# A minibinder against a Clostridiaceae DNA primase

The target is a DNA primase from Clostridiaceae, possibly a single domain of the enzyme that makes RNA primers for replication. The site is a largely helical surface in the C-terminal half of this sequence, where hydrophobic side chains lie among charged ones. All structures and binding outcomes here come from computation, not experiment.

Target: MVNELIKEIKTRSNIIDVAKLVGINLNRANKCLCPFHSENTPSFSISEKKQIFKCFGCGETGDSITLVSKILNIKPYKAAQYINDSLALGLNLSKNKCKSEFKFPNKYKQKMLILEEFKRVENEIFILLSDYRRYLAEKNDDETAMMLEQIDYYLDIFIEGDERDKLQFLINNKKIINKLRMGGNYIE

Starting binder: QNFSEWAKNILRYLLNFIDDEIEDAEDDGDDDKVSRLREIRDELKGYQKRLDELEEDDDDDEDEEPIMPIIGYLWQLFMEILEIIQ

Predicted starting complex, target first:
Amino acid sequence: MVNELIKEIKTRSNIIDVAKLVGINLNRANKCLCPFHSENTPSFSISEKKQIFKCFGCGETGDSITLVSKILNIKPYKAAQYINDSLALGLNLSKNKCKSEFKFPNKYKQKMLILEEFKRVENEIFILLSDYRRYLAEKNDDETAMMLEQIDYYLDIFIEGDERDKLQFLINNKKIINKLRMGGNYIE
Amino acid sequence: QNFSEWAKNILRYLLNFIDDEIEDAEDDGDDDKVSRLREIRDELKGYQKRLDELEEDDDDDEDEEPIMPIIGYLWQLFMEILEIIQ
């Protein structure tokens, strides 16, 4: 009976829609950054044809019920109830108590919103550093050569560095940050 | 350009996130986790007051330059929260 209901939930639902329910935003290739481990390159993938997810970075894999169970940290039966209720599939599961227990999506949404804002900061800093590097390279004098090496070091932090490297840049580099904030006006 | 807006968003989301984690730790009776999270929440509220003061100073003061270090410290506090709740 429970296995038949779980099978029916998988048949009536699309893992792409389930991923959206739990705050996962996929690109056109059905990939994104993995919600289960930290990374800078998208390795989390969903196969719409197979109705499974897989992270090629950390090895997490499963179906739509497993996805919800792991994201919300709830048992598979409760994950099935969440999917049934949220997508209005109409299957006869324990109804009313399960709806009140699914406040966890707000916590994962807040975590994802925080990560998105930090990514916006990272992207903007990379652009500002790149623009400043271009300016220094065009001047092409001896006094800018040391600054070019320093800017290349900072760019490498945002390309290859981990989160601790990036936050140390933000905390420790007030003078460079001030020049970047001047919006392309790098006099002095 | 948008660093002030992003800092305010990060702080708002962090305060909501940590309030939920404190409530869960209180429900679990984990007094140590509650105490550690409350210390971080107090730091976050301190940065909220600091950001509010920067917004109220609508002059071209050089004090606007602290926004990026504040974002860095918010990032550090987020990582600390994640370590505590893990």

The binder has 86 residues and meets the target through its helices 1 and 3. Every target residue discussed is numbered above 100, and lower numbers belong to the binder. Each mutant is compared with the baseline, the best design up to that point.

## The two contact helices

The first mutant, Asn16Asp + Phe17His + Glu21Leu + Glu64Ala, is predicted to be severely detrimental. It yields no reliable bound structure. In the baseline, helix 1 lays Asn16 against Gln110 and Phe17 against Gln110 and Ile114, while Glu21 pairs with Lys107 and helix 3's Glu64 with Arg181. Removing both salt bridges and making the ring more polar may be too much at once.

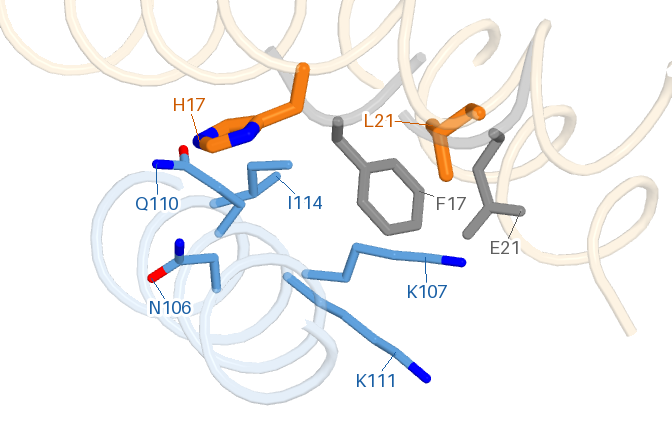
Phe17His and Glu21Leu are overlaid on the earlier pose near Lys107, Gln110 and Ile114, with old side chains gray, new ones orange and target residues blue. Only one of the repeated predictions is pictured each time, with dashes for its possible hydrogen bonds; the text follows the consensus of the predictions, so the two can differ.

The predicted affinity of Asn9Ser + Glu64Ala + Glu65Trp + Gly72Leu trails the baseline's. Ser9 still meets Glu117, but helix 3 gives up its salt bridges to Arg181 and Lys174, and Trp65 rests on Arg181 instead. Leu72 reaches Leu170, Ile171 and Lys174, yet nearby Met68 and Ile71 each lose a hydrophobic partner, so its bulk may displace its neighbors.

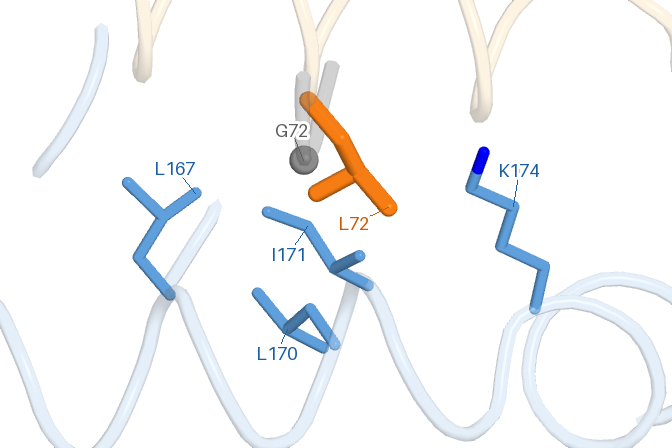
Gly72Leu is shown beside the target's Leu167, Leu170, Ile171 and Lys174.

For Phe3Arg + Phe17Asp + Tyr73Leu + Phe78Ile, the model expects binding to fall sharply. No dependable pose emerges. Phe3, at the start of helix 1, normally covers Val121, Glu124, Ile125 and Leu128, while helix 3 sets Tyr73 on Ile171 and Phe78 on Ile114, Leu115 and Phe118. Four rings disappear, two replaced by charges, which probably leaves these greasy surfaces poorly covered.

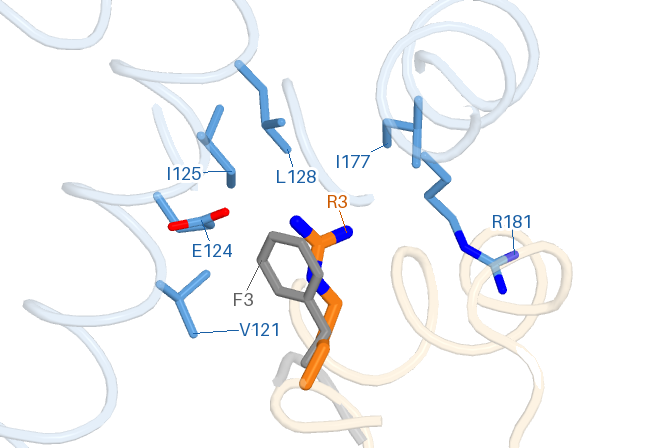
Phe3Arg is overlaid on the earlier pose near the target's Val121, Glu124, Ile125 and Leu128.

Pro69Glu + Gly72Ala + Trp75Leu + Gln76Met is computed to be beneficial and becomes the baseline. All four changes lie in helix 3. Glu69 reaches Lys174, Ala72 settles on Leu170, and Met76 keeps the contact with Leu167. Leu75 touches only Phe118 and Leu167, whereas tryptophan also reached Leu170 and three charged residues. Replacing proline and glycine may steady the helix, and leucine may fit more easily, though the effects cannot be separated.

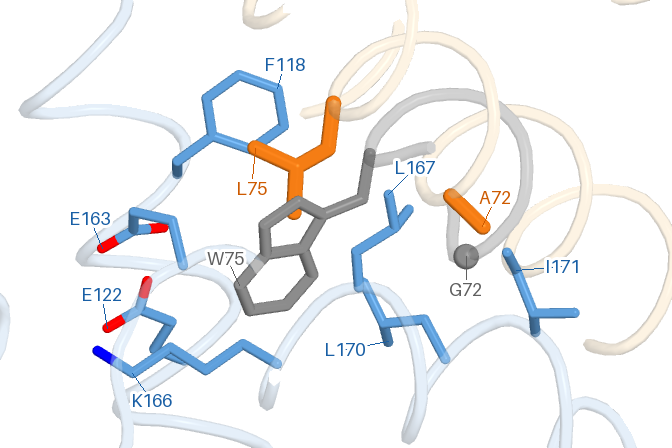
Trp75Leu and Gly72Ala are shown with the target's Phe118, Leu167, Leu170 and Ile171.

The modelled affinity of Tyr13Trp + Glu65Gln + Ala72Leu + Tyr73Gln falls far short of the new baseline's. The complex cannot be placed with confidence. Tyr13 in helix 1 had lain across Leu113, Ile114 and Glu117, and Ala72 against Leu170, so larger residues may crowd both spots. Gln65 also removes a negative charge beside Lys174 and Lys175. Tyr73 had no lasting contact to lose.

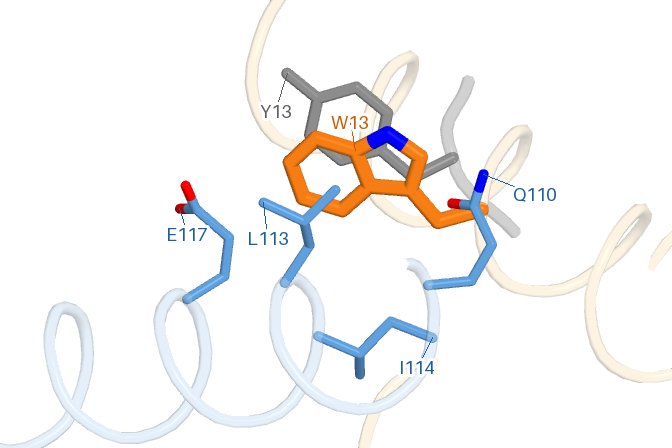
Tyr13Trp is shown near the target's Gln110, Leu113, Ile114 and Glu117.

## The surface around Asn178 and Arg181

With Phe17Tyr + Asp63Glu + Glu64Leu + Ala72Leu, binding is expected to drop steeply. Tyr17 loses Lys111, and Glu63, in the loop before helix 3, loses the hydrogen bond to Asn178. Leu64 trades the Arg181 salt bridge for packing that includes Ile177. Leu72 broadens its hydrophobic contacts, while Phe3 leaves Ile177 and Arg181. These mixed shifts do not explain so large a loss, although Leu72 is again part of a setback.

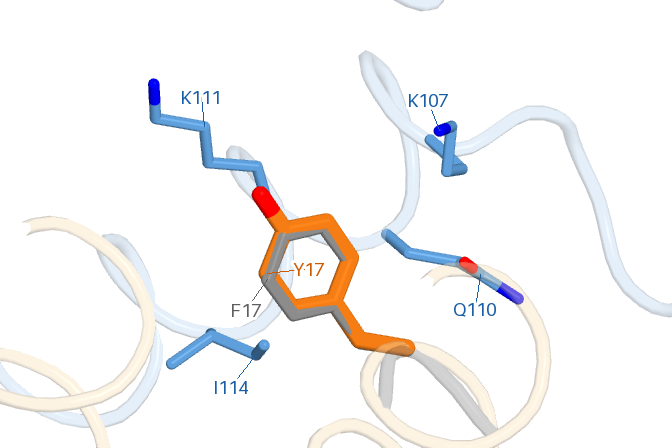
Phe17Tyr is shown near the target's Lys107, Gln110, Lys111 and Ile114, with the earlier binder overlaid on the new pose.

Lys8Arg + Leu14Ser + Glu64Met + Tyr73His is favorable in the prediction, and all four changes carry forward. Met64, at the start of helix 3, exchanges the Arg181 salt bridge for contact with Ile177 and keeps its backbone hydrogen bond to Asn178. A flexible nonpolar chain plausibly suits that spot. Ser14 in helix 1 only grazes Ile114, which leucine had covered, and Arg8 and His73 make no stable contact, so the source of the gain is uncertain.

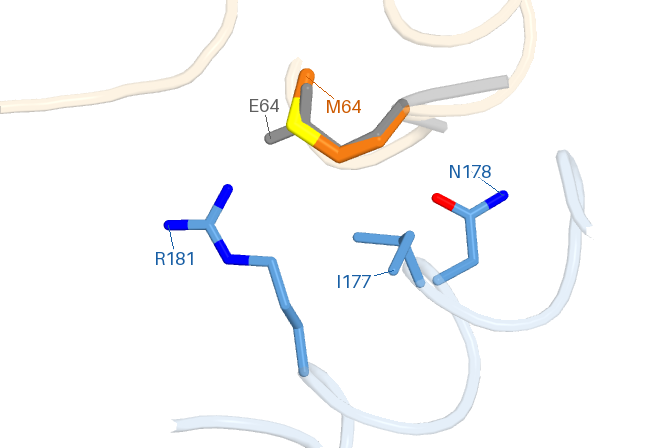
Glu64Met is shown with the target's Ile177, Asn178 and Arg181.

The computed affinity of Glu23Leu + Met64Tyr + Phe78Gln + Leu82Phe roughly equals the baseline's, and the baseline stays. Leu23 in helix 1 forfeits a salt bridge to Lys103, while Tyr64 spreads over Ile177, Asn178 and Arg181. Gln78 retains only Phe118, but Phe82, a turn further along helix 3, takes up Leu115 and Lys111. One ring may be compensating for the other.

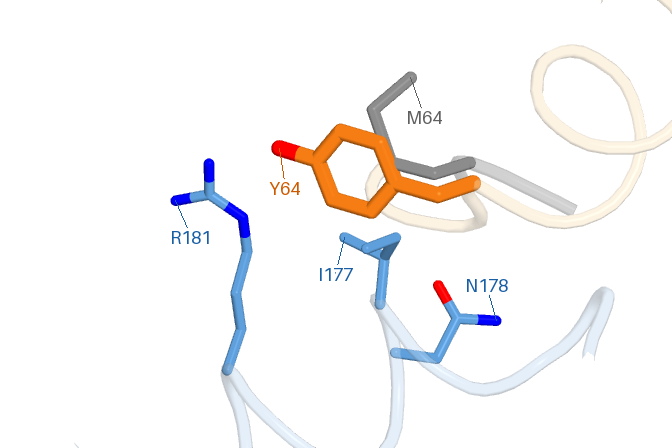
Met64Tyr is shown against the target's Ile177, Asn178 and Arg181.

## The lysine-rich edges

For Phe17Arg + Asp20Asn + Glu65His + Ile71Phe, the model anticipates a large fall in binding. It finds no convincing pose. Arg17 would bring positive charge near Lys111, while Asn20 and His65 remove acids beside Lys107 and the Lys174–Lys175 pair. All three shift the charge unfavorably for such basic surroundings. Phe71 may also be too large where isoleucine met Val121.

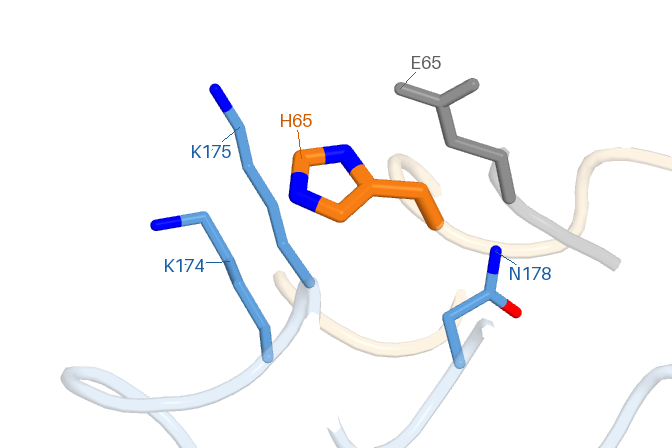
Glu65His is shown near the target's Lys174, Lys175 and Asn178.

Tyr13Arg + Asp63Thr + Met68Ile + Ala72Gly comes out as detrimental to predicted binding. Arg13 keeps Leu113 and Ile114 but loses Glu117, despite their opposite charges, and residues further along helix 1 slip off Gln110 and Asn106. Thr63 drops the hydrogen bond to Asn178, and Gly72 scarcely reaches Leu170. Ile68 preserves methionine's contacts with Lys174 and Ile177, making it the least likely cause.

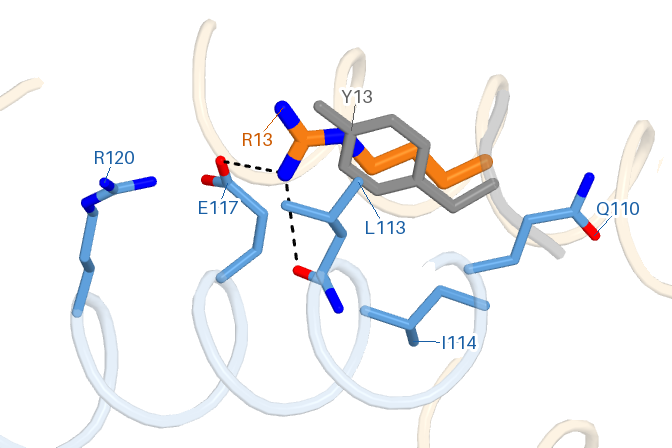
Tyr13Arg is shown with the target's Leu113, Ile114, Glu117 and Arg120.

The affinity predicted for Phe17Tyr + Glu65Gln + Glu69Arg + Leu82Gln is below the baseline's. Tyr17 keeps its ring contacts and adds Lys107, and Gln82 gains a hydrogen bond to Lys111. However, Gln65 loses Lys175, and Arg69 puts a positive charge close to Lys174. Both hydrogen bonds to Asn178, from Asp63 and Met64, vanish, suggesting that repulsion loosens this end of helix 3.

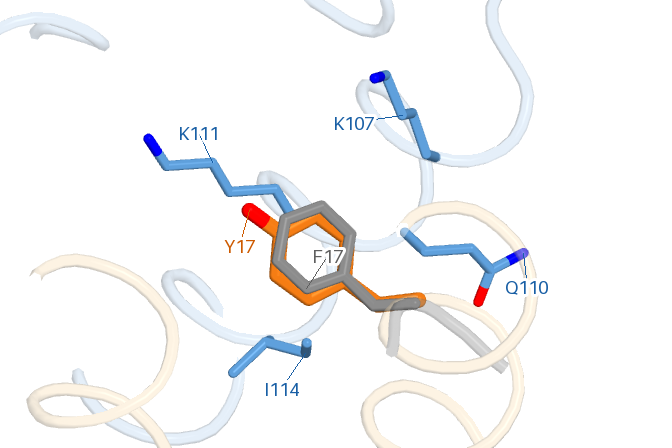
Phe17Tyr is shown among the target's Lys107, Gln110, Lys111 and Ile114.

## The surfaces around Ile125 and Phe118

For Phe3Gln + Glu23Asp + Glu69Asn + Met76Ala, binding is expected to decline greatly. Phe3 had spanned two target helices, touching Val121, Glu124, Ile125, Leu128, Ile177 and Arg181, and Gln3 keeps only Arg181. The shorter Asp23 misses Lys103, Asn69 meets Lys174 without a charge, and Ala76 touches Ile171 instead of Leu167. Losing the bridging ring is a plausible main cause, though it is not tested alone.

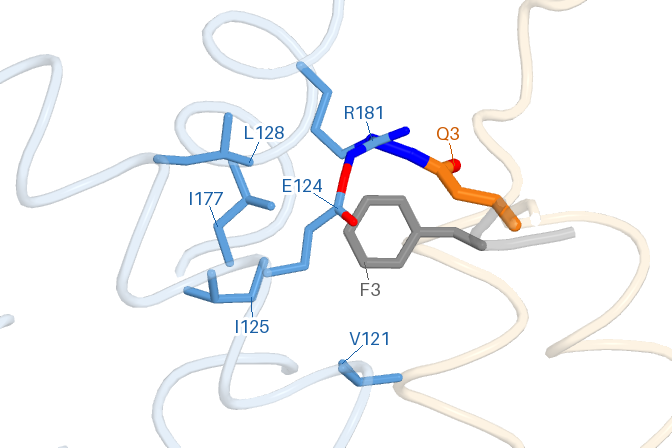
Phe3Gln is shown near the target's Val121, Glu124, Ile125, Leu128, Ile177 and Arg181.

The calculation finds Phe17Ile + Glu69Met + Phe78Arg + Gln86Ser unfavorable. Ile17 touches Lys107 and Gln110 but leaves Lys111 and Ile114. Arg78 gains a salt bridge to Glu163, yet also leaves Ile114, so that hydrophobic residue loses cover from both binder helices. Met69 remains against Lys174 with no charge to complement it, and the terminal Ser86, like its predecessor, makes no lasting contact.

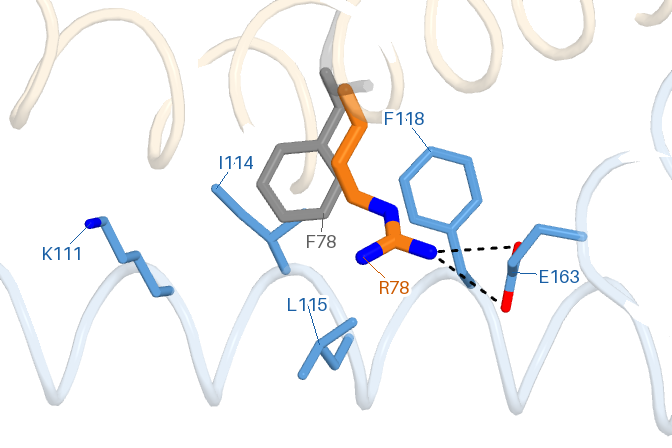
Phe78Arg is shown with the target's Ile114, Leu115, Phe118 and Glu163.

The modelled affinity of Glu62Lys + Ile71Asp + Phe78Trp + Leu82Asp lags behind the baseline's. Asp71 loses the packing on Val121 and puts a charge beside hydrophobic residues, probably at the cost of shedding water. Trp78 shifts from Leu115 to Lys111, and Lys62 in the loop merely brushes Arg181. Asp82 forms a salt bridge with Lys111, but helix 1 loses contacts with Lys103, Asn106 and Ile114.

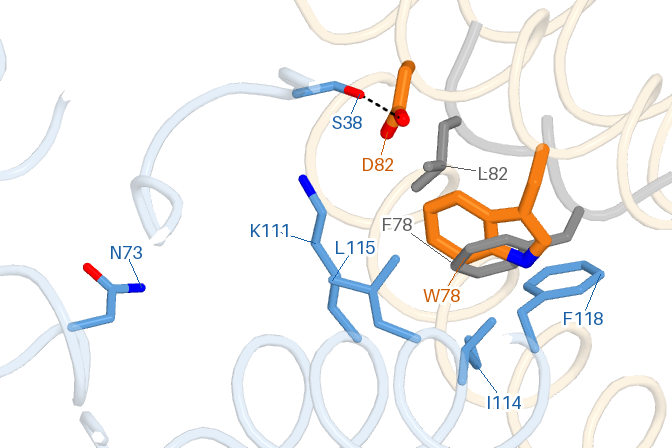
Phe78Trp and Leu82Asp are shown near the target's Lys111, Ile114, Leu115 and Phe118.

For Asn2Met + Asp20Glu + Met68Ile + Met79Phe, the model expects binding to rise, and the changes are kept. In helix 3, Met79 had lain against the charged Glu163 and Arg164. Phe79 keeps Glu163 and reaches Leu115, Phe118 and Leu167, a natural setting for an aromatic ring. Ile68 adds Leu170, Glu20 trades a hydrogen bond to Asn106 for one to the Lys107 backbone, and Met2 only skims Glu124. The new packing plausibly outweighs contacts lost by Phe3 and Ile10, though no single change can take the credit.

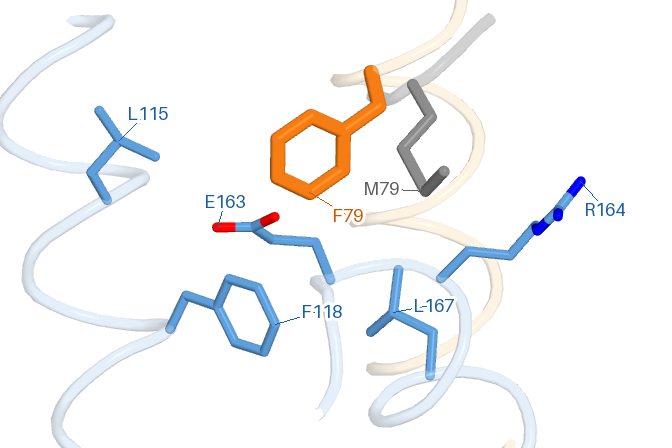
Met79Phe is shown with the target's Leu115, Phe118, Glu163, Arg164 and Leu167.

## What the target wants

This last mutant is the best design overall, with a confidently modelled interface and predicted binding far better than the starting binder's.

Final binder: QMFSEWARNILRYSLNFIDEEIEDAEDDGDDDKVSRLREIRDELKGYQKRLDELEEDDDDDEDMEPIIEIIAHLLMLFFEILEIIQ

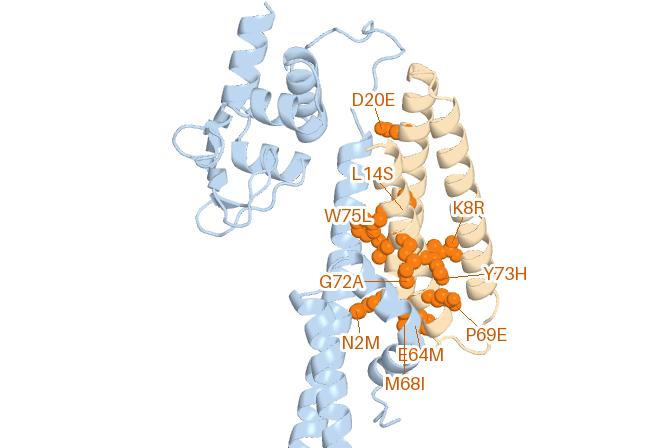
The final complex shows the target in pale blue, the binder in pale orange and side chains that differ from the start as orange spheres.

Because every mutant combines four changes, preferences at single positions are inferences. On helix 1, the predictions favor keeping Phe3 by Ile125, Tyr13 across Leu113, Ile114 and Glu117, and Phe17 by Gln110 and Lys111. Every mutant that replaces one of these fares worse. Trp6, against Arg120, Val121 and Glu124, is never varied.

On helix 3, they favor closely fitted nonpolar residues: Ile68 and Ala72 at Leu170, Ile71 at Val121, Leu75 and Met76 at Leu167, and Phe79 among Leu115, Phe118 and Leu167. A ring near Leu115 appears useful, from Phe78 or perhaps Phe82. Position 64 accommodates methionine or tyrosine and need not be acidic.

At the edges, they favor acids at 20, 21, 23 and 24 facing Lys103 and Lys107, Glu65 and Glu69 facing Lys174, and Asp63 bonded to Asn178. They disfavor positive charge beside those lysines, charged or polar replacements for Phe3 and Ile71, and leucine at position 72.